Antibody edits against an HTH cro/C1-type domain-containing protein

An aspartate sits in a loop of this HTH cro/C1-type domain-containing protein, just past the end of a helix. It shares the site with arginines, other acidic residues and a helical patch of small, nonpolar side chains. The binder was an antibody Fv, with heavy chain (HC) and light chain (LC) each numbered sequentially. Every structure and binding outcome here was predicted by a model, and none was measured.

Target sequence: MAISYKPLWHLLVEREMNKEDLKGAANITSNIVSRMSKNSYVNLESLEKICLALDCRIEDVIEIHRNEVE

Starting design: VH: QVQLQESGPGLVKPSQTLSLTCSFSGFSEPFSYISAGWIRQPSGKGLEWLAYINLNGWGQYNPSLKSRLTISKDTSKNQVSLKITSVTAADTAVYFCARSEEQYYDYWGQGTLVTVSS VL: DIQMTQSTSSLSASVGDRVTITCRASQRISNKLAWYQQKPGKAVKLLIYYASRLYSGVPSRFSGSGSGTDYTLTISSLQQEDFATYFCQQYKASPQTFGQGTKLEIK

In silico complex, binder last:
Amino acid sequence: MAISYKPLWHLLVEREMNKEDLKGAANITSNIVSRMSKNSYVNLESLEKICLALDCRIEDVIEIHRNEVE
Amino acid sequence: QVQLQESGPGLVKPSQTLSLTCSFSGFSEPFSYISAGWIRQPSGKGLEWLAYINLNGWGQYNPSLKSRLTISKDTSKNQVSLKITSVTAADTAVYFCARSEEQYYDYWGQGTLVTVSS
Amino acid sequence: DIQMTQSTSSLSASVGDRVTITCRASQRISNKLAWYQQKPGKAVKLLIYYASRLYSGVPSRFSGSGSGTDYTLTISSLQQEDFATYFCQQYKASPQTFGQGTKLEIK
């Protein structure tokens, strides 16, 4: 899995937010949060919602790693 | 052309609720995309962040005042509002609204003075 | 909470001087720092964001620098209109916090 949402989880901690707060702030579903927790793909619409809601840039949400095995 | 304008009561008695409104005009982006904050400044003192509201109306508050604060957004009126319950003399300040961009504030209102006095 | 300290509360200078105002964070803030100018009776103005990026319409005599916990605002050649109070703000973590301000006065 080359995609990681580790930047997002760090941002939430800095903002004193939990995953329920993320769902409320961004109007995204529990399924989307669950997929991101597993480093699975989500659609670009969901990423747009998160960036707008958290008032942040895409690099604050995702990063891509080439050295992943799986 | 871009304008934020605070509106408030000027004078409030202790224990009452302070209500503030910020009107937005002249922005090129739709108001539904605007995030905002409220910041206050007691006379001769520094700036204190009070609250933030994102484009969807989700709010976040300074923990030192959290139980007393409510921030809201009315897209039909292009307004952001702040309520502070149970005010005391310590709430006397100039109150600013400002547009948030990535959590910094690129446009500010001129501020409105609120005095809490019996 | 991240405390923002502007150790100088007041600074005297003359038109044409190079002025440096400092701001220190109690922990690292990854350049998520903004500088503001405040004049009595006027709206607060954003000068610098992301520690060093000049906001649109701000004169090029203003610049920002620093990293980690230590940040500076520099005015390369002070103008009459630059006498004001200057605040830093961190936006790395909640709650957002401001420095206490540095008042720049005419000498």

In the starting model, that aspartate, target Asp55, faced HC CDR3. HC CDR2 covered the patch around target Ala25 and Ala53, and LC CDR3 ran along target Glu14 and Arg15. Each candidate was made from, and compared with, the best design so far, called the template.

The first candidate was HC Q103E + LC S94H. Both original residues lay against target Arg15, while the backbone of HC Gln103 hydrogen-bonded to target Asp55 and that of LC Ser94 to the backbone of target Glu14. Under these edits, predicted affinity held about steady, and the template stayed. The backbone bonds survived, and HC Glu103 added a salt bridge to target Arg15. Bringing an acid near target Asp55 may have offset that gain.

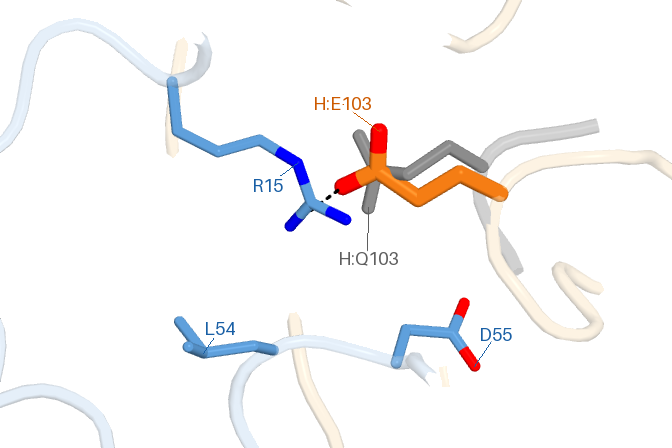
HC Q103E is shown with the old side chain in gray, the new one in orange, and target Arg15, Leu54 and Asp55 in blue. Throughout, dashed lines are the polar contacts of just the one model drawn; only those that persist from model to model count as bonds in the text.

HC S100Y + LC S94K replaced the HC serine that hydrogen-bonded to target Asp55 and the LC serine beside target Glu14 and Arg15. The verdict was greatly reduced predicted binding. The antibody could not be placed reliably, so there were no new contacts to read. Crowding near target Asp55 and repulsion between the lysine and target Arg15 were both plausible causes.

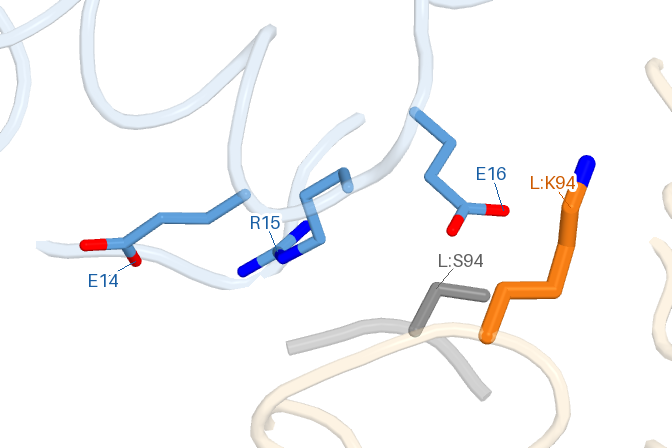
LC S94K is shown with target Glu14, Arg15 and Glu16.

Next came HC N56T + LC K92R. HC Asn56 hydrogen-bonded to the backbone of target Ala25, and LC Lys92 formed a salt bridge with target Glu14. With these edits in place, the binder was predicted to underperform the template. The threonine kept the bond. The arginine still touched target Glu14 but traded the salt bridge for a hydrogen bond to target His10, which looked like the more costly change.

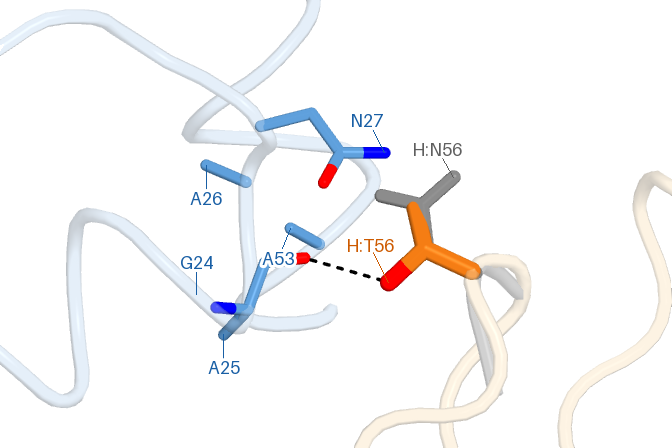
HC N56T is shown with target Gly24, Ala25, Ala26, Asn27 and Ala53.

HC S100L + HC E101Y changed neighbors of target Asp55: the serine hydrogen-bonded to it, and the glutamate held a like charge close by. Carrying these edits, the binder improved in predicted binding and became the template. Both new side chains only grazed the aspartate. Since a hydrogen bond was lost and little contact was added, relief of charge repulsion was the likeliest explanation, although neither edit was tested alone.

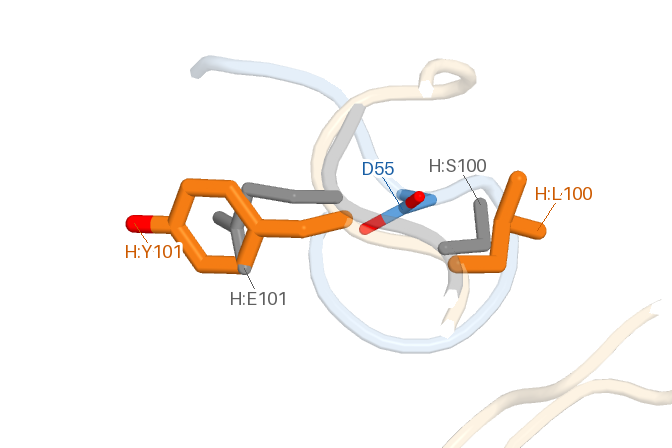
HC S100L + HC E101Y is shown with target Asp55.

HC Y52D + HC L55N fell in CDR2, where HC Tyr52 brushed target Arg15 and HC Leu55 rested on target Leu52 and Ala53. Under this pair, computed affinity dropped sharply. HC Asp52 found no lasting partner, and HC Asn55 retained only target Leu52. A polar amide probably suited that nonpolar patch poorly, and removing the aromatic ring may have left the loop less well supported.

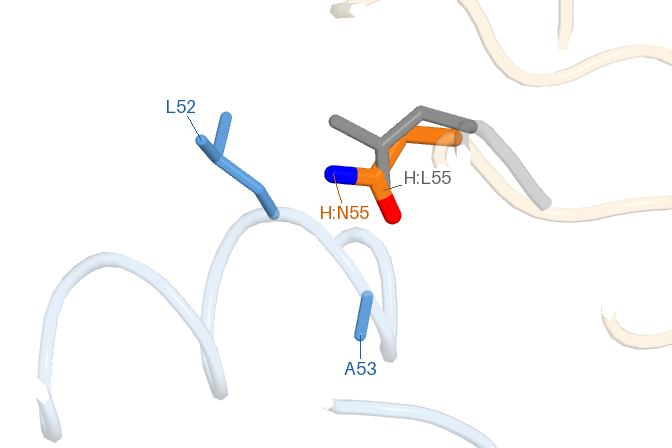
HC L55N is shown with target Leu52 and Ala53.

In HC W58K + LC A93Y, the outgoing tryptophan spanned target Met17, Asp21, Gly24 and Ala25, and the alanine touched target Glu14. The model's verdict was much weaker binding, with no dependable placement of the antibody. Glycine and alanine leave a shallow surface on a helix, which a flexible, charged lysine would probably cover less well than a flat indole. The added LC bulk could also have contributed.

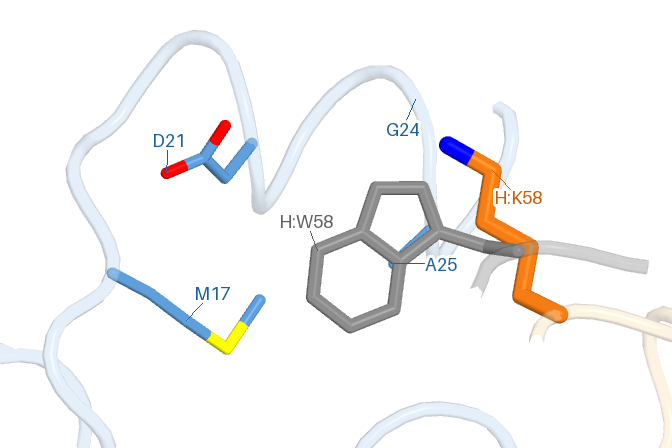
HC W58K is shown with target Met17, Asp21, Gly24 and Ala25.

HC Y52D + HC W58S replaced both the tyrosine near target Arg15 and the tryptophan on that helix. With these in place, the binder fell far short of the template in predicted binding. Again the model settled on no trustworthy arrangement. Losing so much aromatic surface from CDR2 was a reasonable explanation, but the share of each edit was unknown.

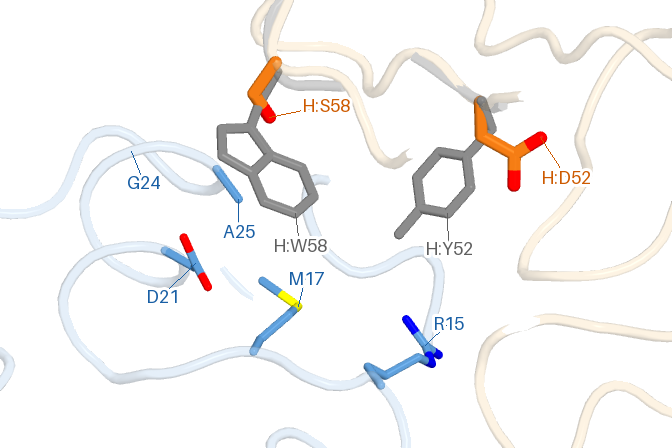
HC Y52D + HC W58S is laid onto the earlier design's pose, with target Arg15, Met17, Asp21, Gly24 and Ala25.

HC L100Y + LC S94L exchanged the leucine that skimmed target Asp55 and the serine alongside target Glu14 and Arg15. Carrying them, the binder was impaired in modelled binding. LC Leu94 kept the serine's contacts, HC Tyr100 pressed against target Asp55, and HC Gln103 gained a hydrogen bond to target Arg15. However, the backbones of HC Glu102 and Gln103 let go of the aspartate, and HC Asn54 no longer nestled against target Ala53. The ring seemed to have gained its contact by displacing the loop.

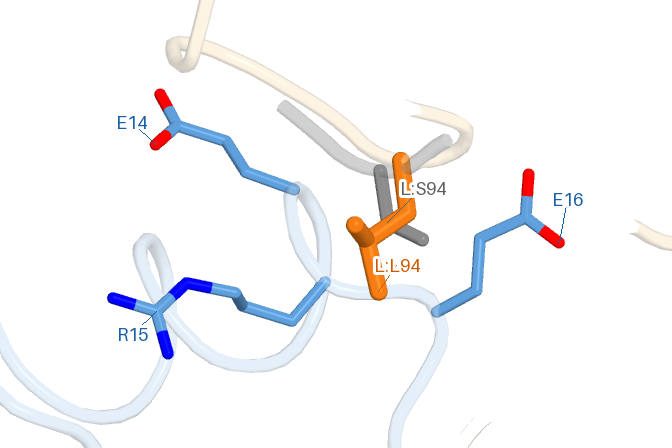
LC S94L is shown with target Glu14, Arg15 and Glu16.

HC L100S + LC Y91F restored serine in place of the leucine at the edge of target Asp55 and trimmed the hydroxyl from a tyrosine with no persistent target contact. The verdict was improved predicted binding, and this candidate became the template. HC Ser100 regained its hydrogen bond to target Asp55, HC Gln103 added another, and LC Tyr50 settled against target Arg57. A small hydroxyl side chain appeared to suit the carboxylate. LC Phe91 stayed off the target, though an indirect contribution remained possible.

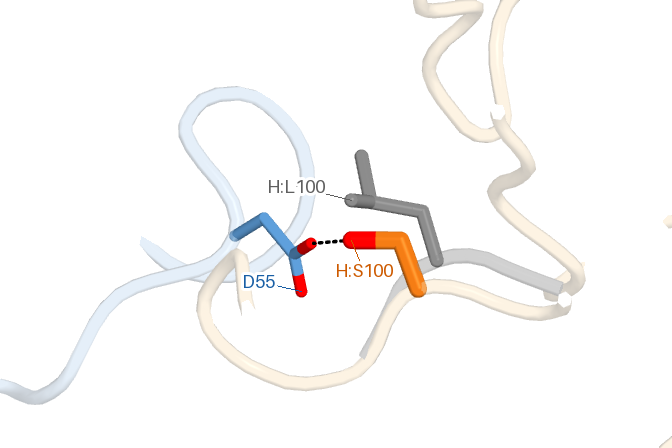
HC L100S is shown with target Asp55.

HC L55V + LC S94D shortened the leucine lying on target Leu52 and Ala53 and put an acid in place of the serine by target Glu14 and Arg15. Under these edits, expected affinity scarcely moved, and the template was retained. The valine reached only target Leu52, and HC Trp58 lost touch with target Met17, while LC Asp1 was no longer near the like-charged target Glu16. LC Asp94 preserved the serine's contacts, presumably because a bond between backbones asks little of the side chain.

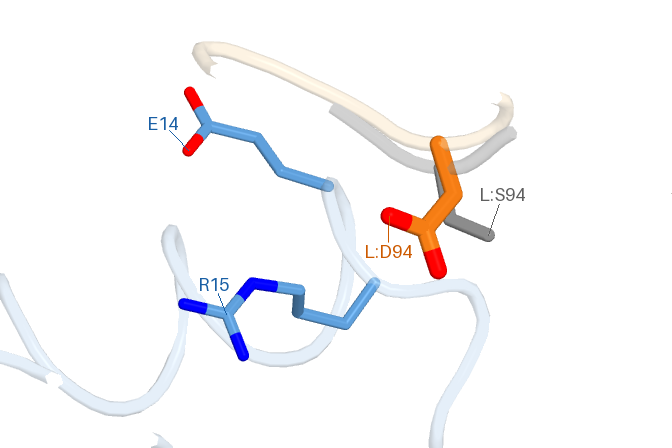
LC S94D is shown with target Glu14 and Arg15.

HC S100N + HC Q103K altered residues that both hydrogen-bonded to target Asp55, with the glutamine also leaning on target Arg15. With this pair in place, the binder was predicted to trail the template by a wide margin. HC Asn100 hardly reached the aspartate, HC Glu102 lost its backbone bond to it, and HC Lys103 sat close to the positive target Arg15. New contacts from HC Ser35 and Tyr52 to the aspartate, and from the latter to target Ala53, did not compensate. Repulsion and a disturbed hydrogen-bond network were the likely costs.

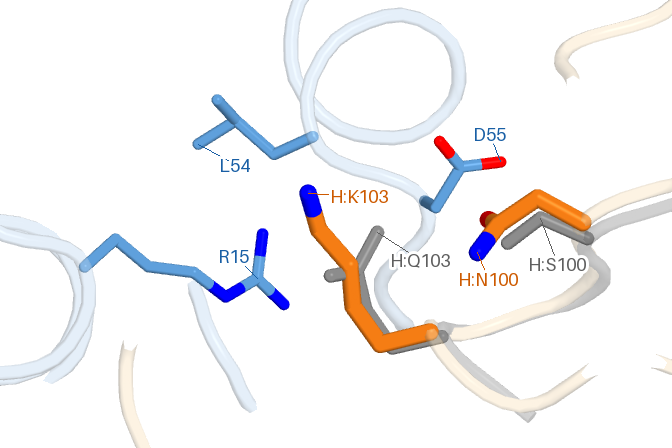
HC S100N + HC Q103K is shown with target Arg15, Leu54 and Asp55.

HC Q60W + HC Q103K replaced a glutamine bonded to the backbone of target Arg15, along with the one bridging target Arg15 and Asp55. The computed verdict was a large loss of binding. HC Trp60 took over the contact with target Met17 from HC Trp58. HC Lys103 kept its backbone bond to the aspartate but again faced the arginine. That recurrence pointed to charge repulsion, without clearing the new tryptophan.

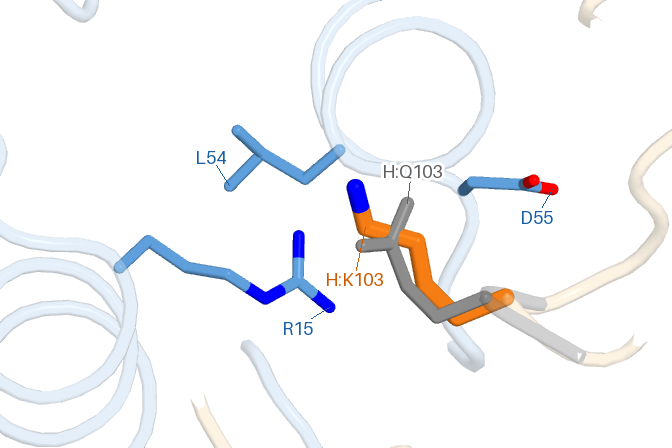
HC Q103K is shown with target Arg15, Leu54 and Asp55.

In HC G59P + LC R53S, the glycine had no regular target partner, and the arginine stood near the like-charged target Arg57. Carrying these edits, the binder was predicted to bind better and became the template. Neither new residue held a target contact. HC Tyr52 closed onto target Asp55, HC Trp58 left target Met17, and LC Asp1 was no longer near target Glu16. Removing the repulsion between arginines could have helped, as could stiffening CDR2 with proline.

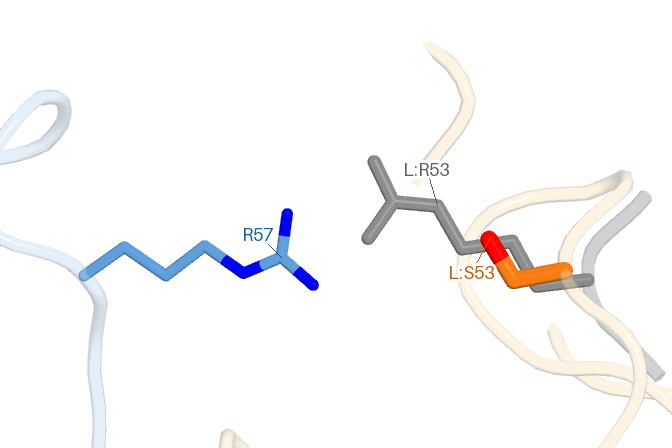
LC R53S is shown with target Arg57.

HC W58L + LC Y50W changed the tryptophan covering target Asp21, Gly24 and Ala25 and the tyrosine against target Arg57. Under these edits, predicted affinity fell steeply. LC Trp50 still met the arginine, but HC Leu58 reached only target Ala25. HC Tyr52 and Asn54 also lost their close fit to target Asp55 and Ala53, respectively. Hydrophobicity alone seemed insufficient at HC position 58 without the breadth of the ring.

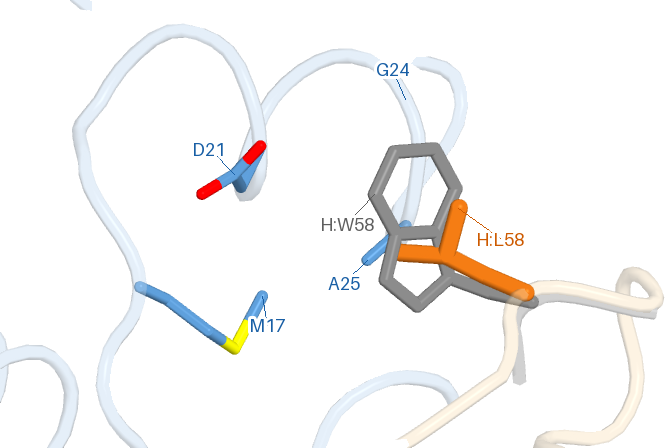
HC W58L is shown with target Met17, Asp21, Gly24 and Ala25.

HC L55V + LC Y55Q involved the leucine on target Leu52 and Ala53 and a tyrosine that made no consistent target contact. The verdict was essentially unchanged predicted binding, so the template stood. The valine again kept only target Leu52, and the glutamine stayed clear of the target, suggesting that the leucine's reach to target Ala53 was dispensable.

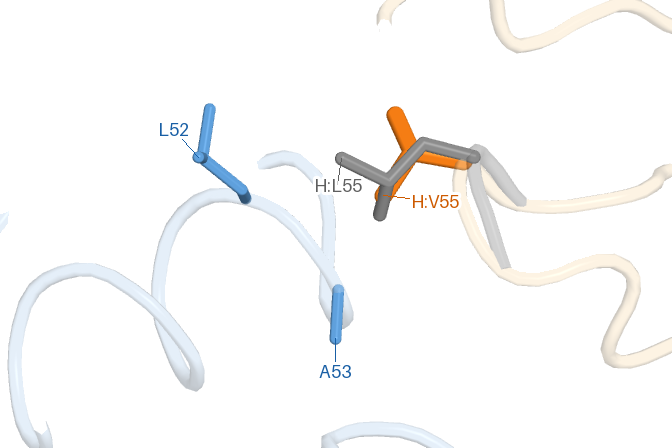
HC L55V is shown with target Leu52 and Ala53.

The best design overall carried HC G59P + HC E101Y + LC R53S + LC Y91F, with HC Ser100 back as it began. It was predicted to bind far better than the start, with a confidently modelled interface.

Final design: VH: QVQLQESGPGLVKPSQTLSLTCSFSGFSEPFSYISAGWIRQPSGKGLEWLAYINLNGWPQYNPSLKSRLTISKDTSKNQVSLKITSVTAADTAVYFCARSYEQYYDYWGQGTLVTVSS VL: DIQMTQSTSSLSASVGDRVTITCRASQRISNKLAWYQQKPGKAVKLLIYYASSLYSGVPSRFSGSGSGTDYTLTISSLQQEDFATYFCQQFKASPQTFGQGTKLEIK

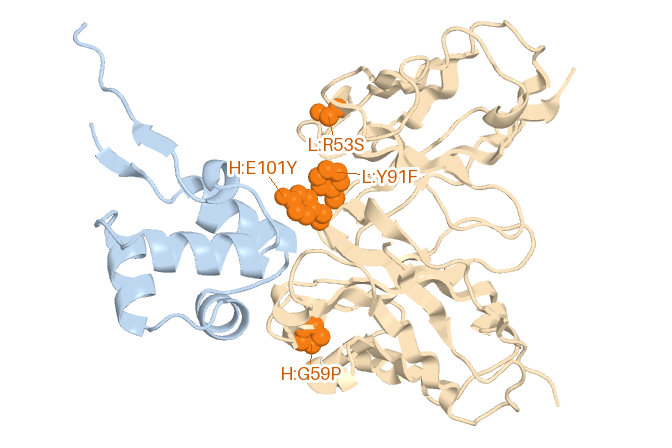
The final complex is shown with the target in pale blue, the binder in pale orange, and side chains that differ from the start as orange spheres.

The predictions favored surrounding target Asp55 with neutral hydrogen-bond donors: HC Ser100, Gln103 and Tyr52, together with the HC CDR3 backbone. On the helical patch they favored a broad aromatic at HC position 58 and a nonpolar residue, leucine or valine, at HC position 55. HC Tyr33 also rested on target Leu52, while HC Asn54 and Asn56 bonded to the target backbone. Around these, the best model paired opposite charges: HC Glu102 with target Arg57, LC Lys92 with target Glu14, and LC Lys32 with target Asp60. LC position 94 bonded through its backbone and tolerated histidine or aspartate.

The predictions leaned against like charges, namely an acid at HC position 101 or a base at HC position 103 or LC position 53. They also disfavored candidates with tyrosine at HC position 100, aspartate at HC position 52, or any tested replacement of HC Trp58. Because edits came in pairs, these assignments remained inferences. None of the retained edits made a substantial target contact itself, so the predicted gains most likely came from removing repulsion around contacts that were already well placed.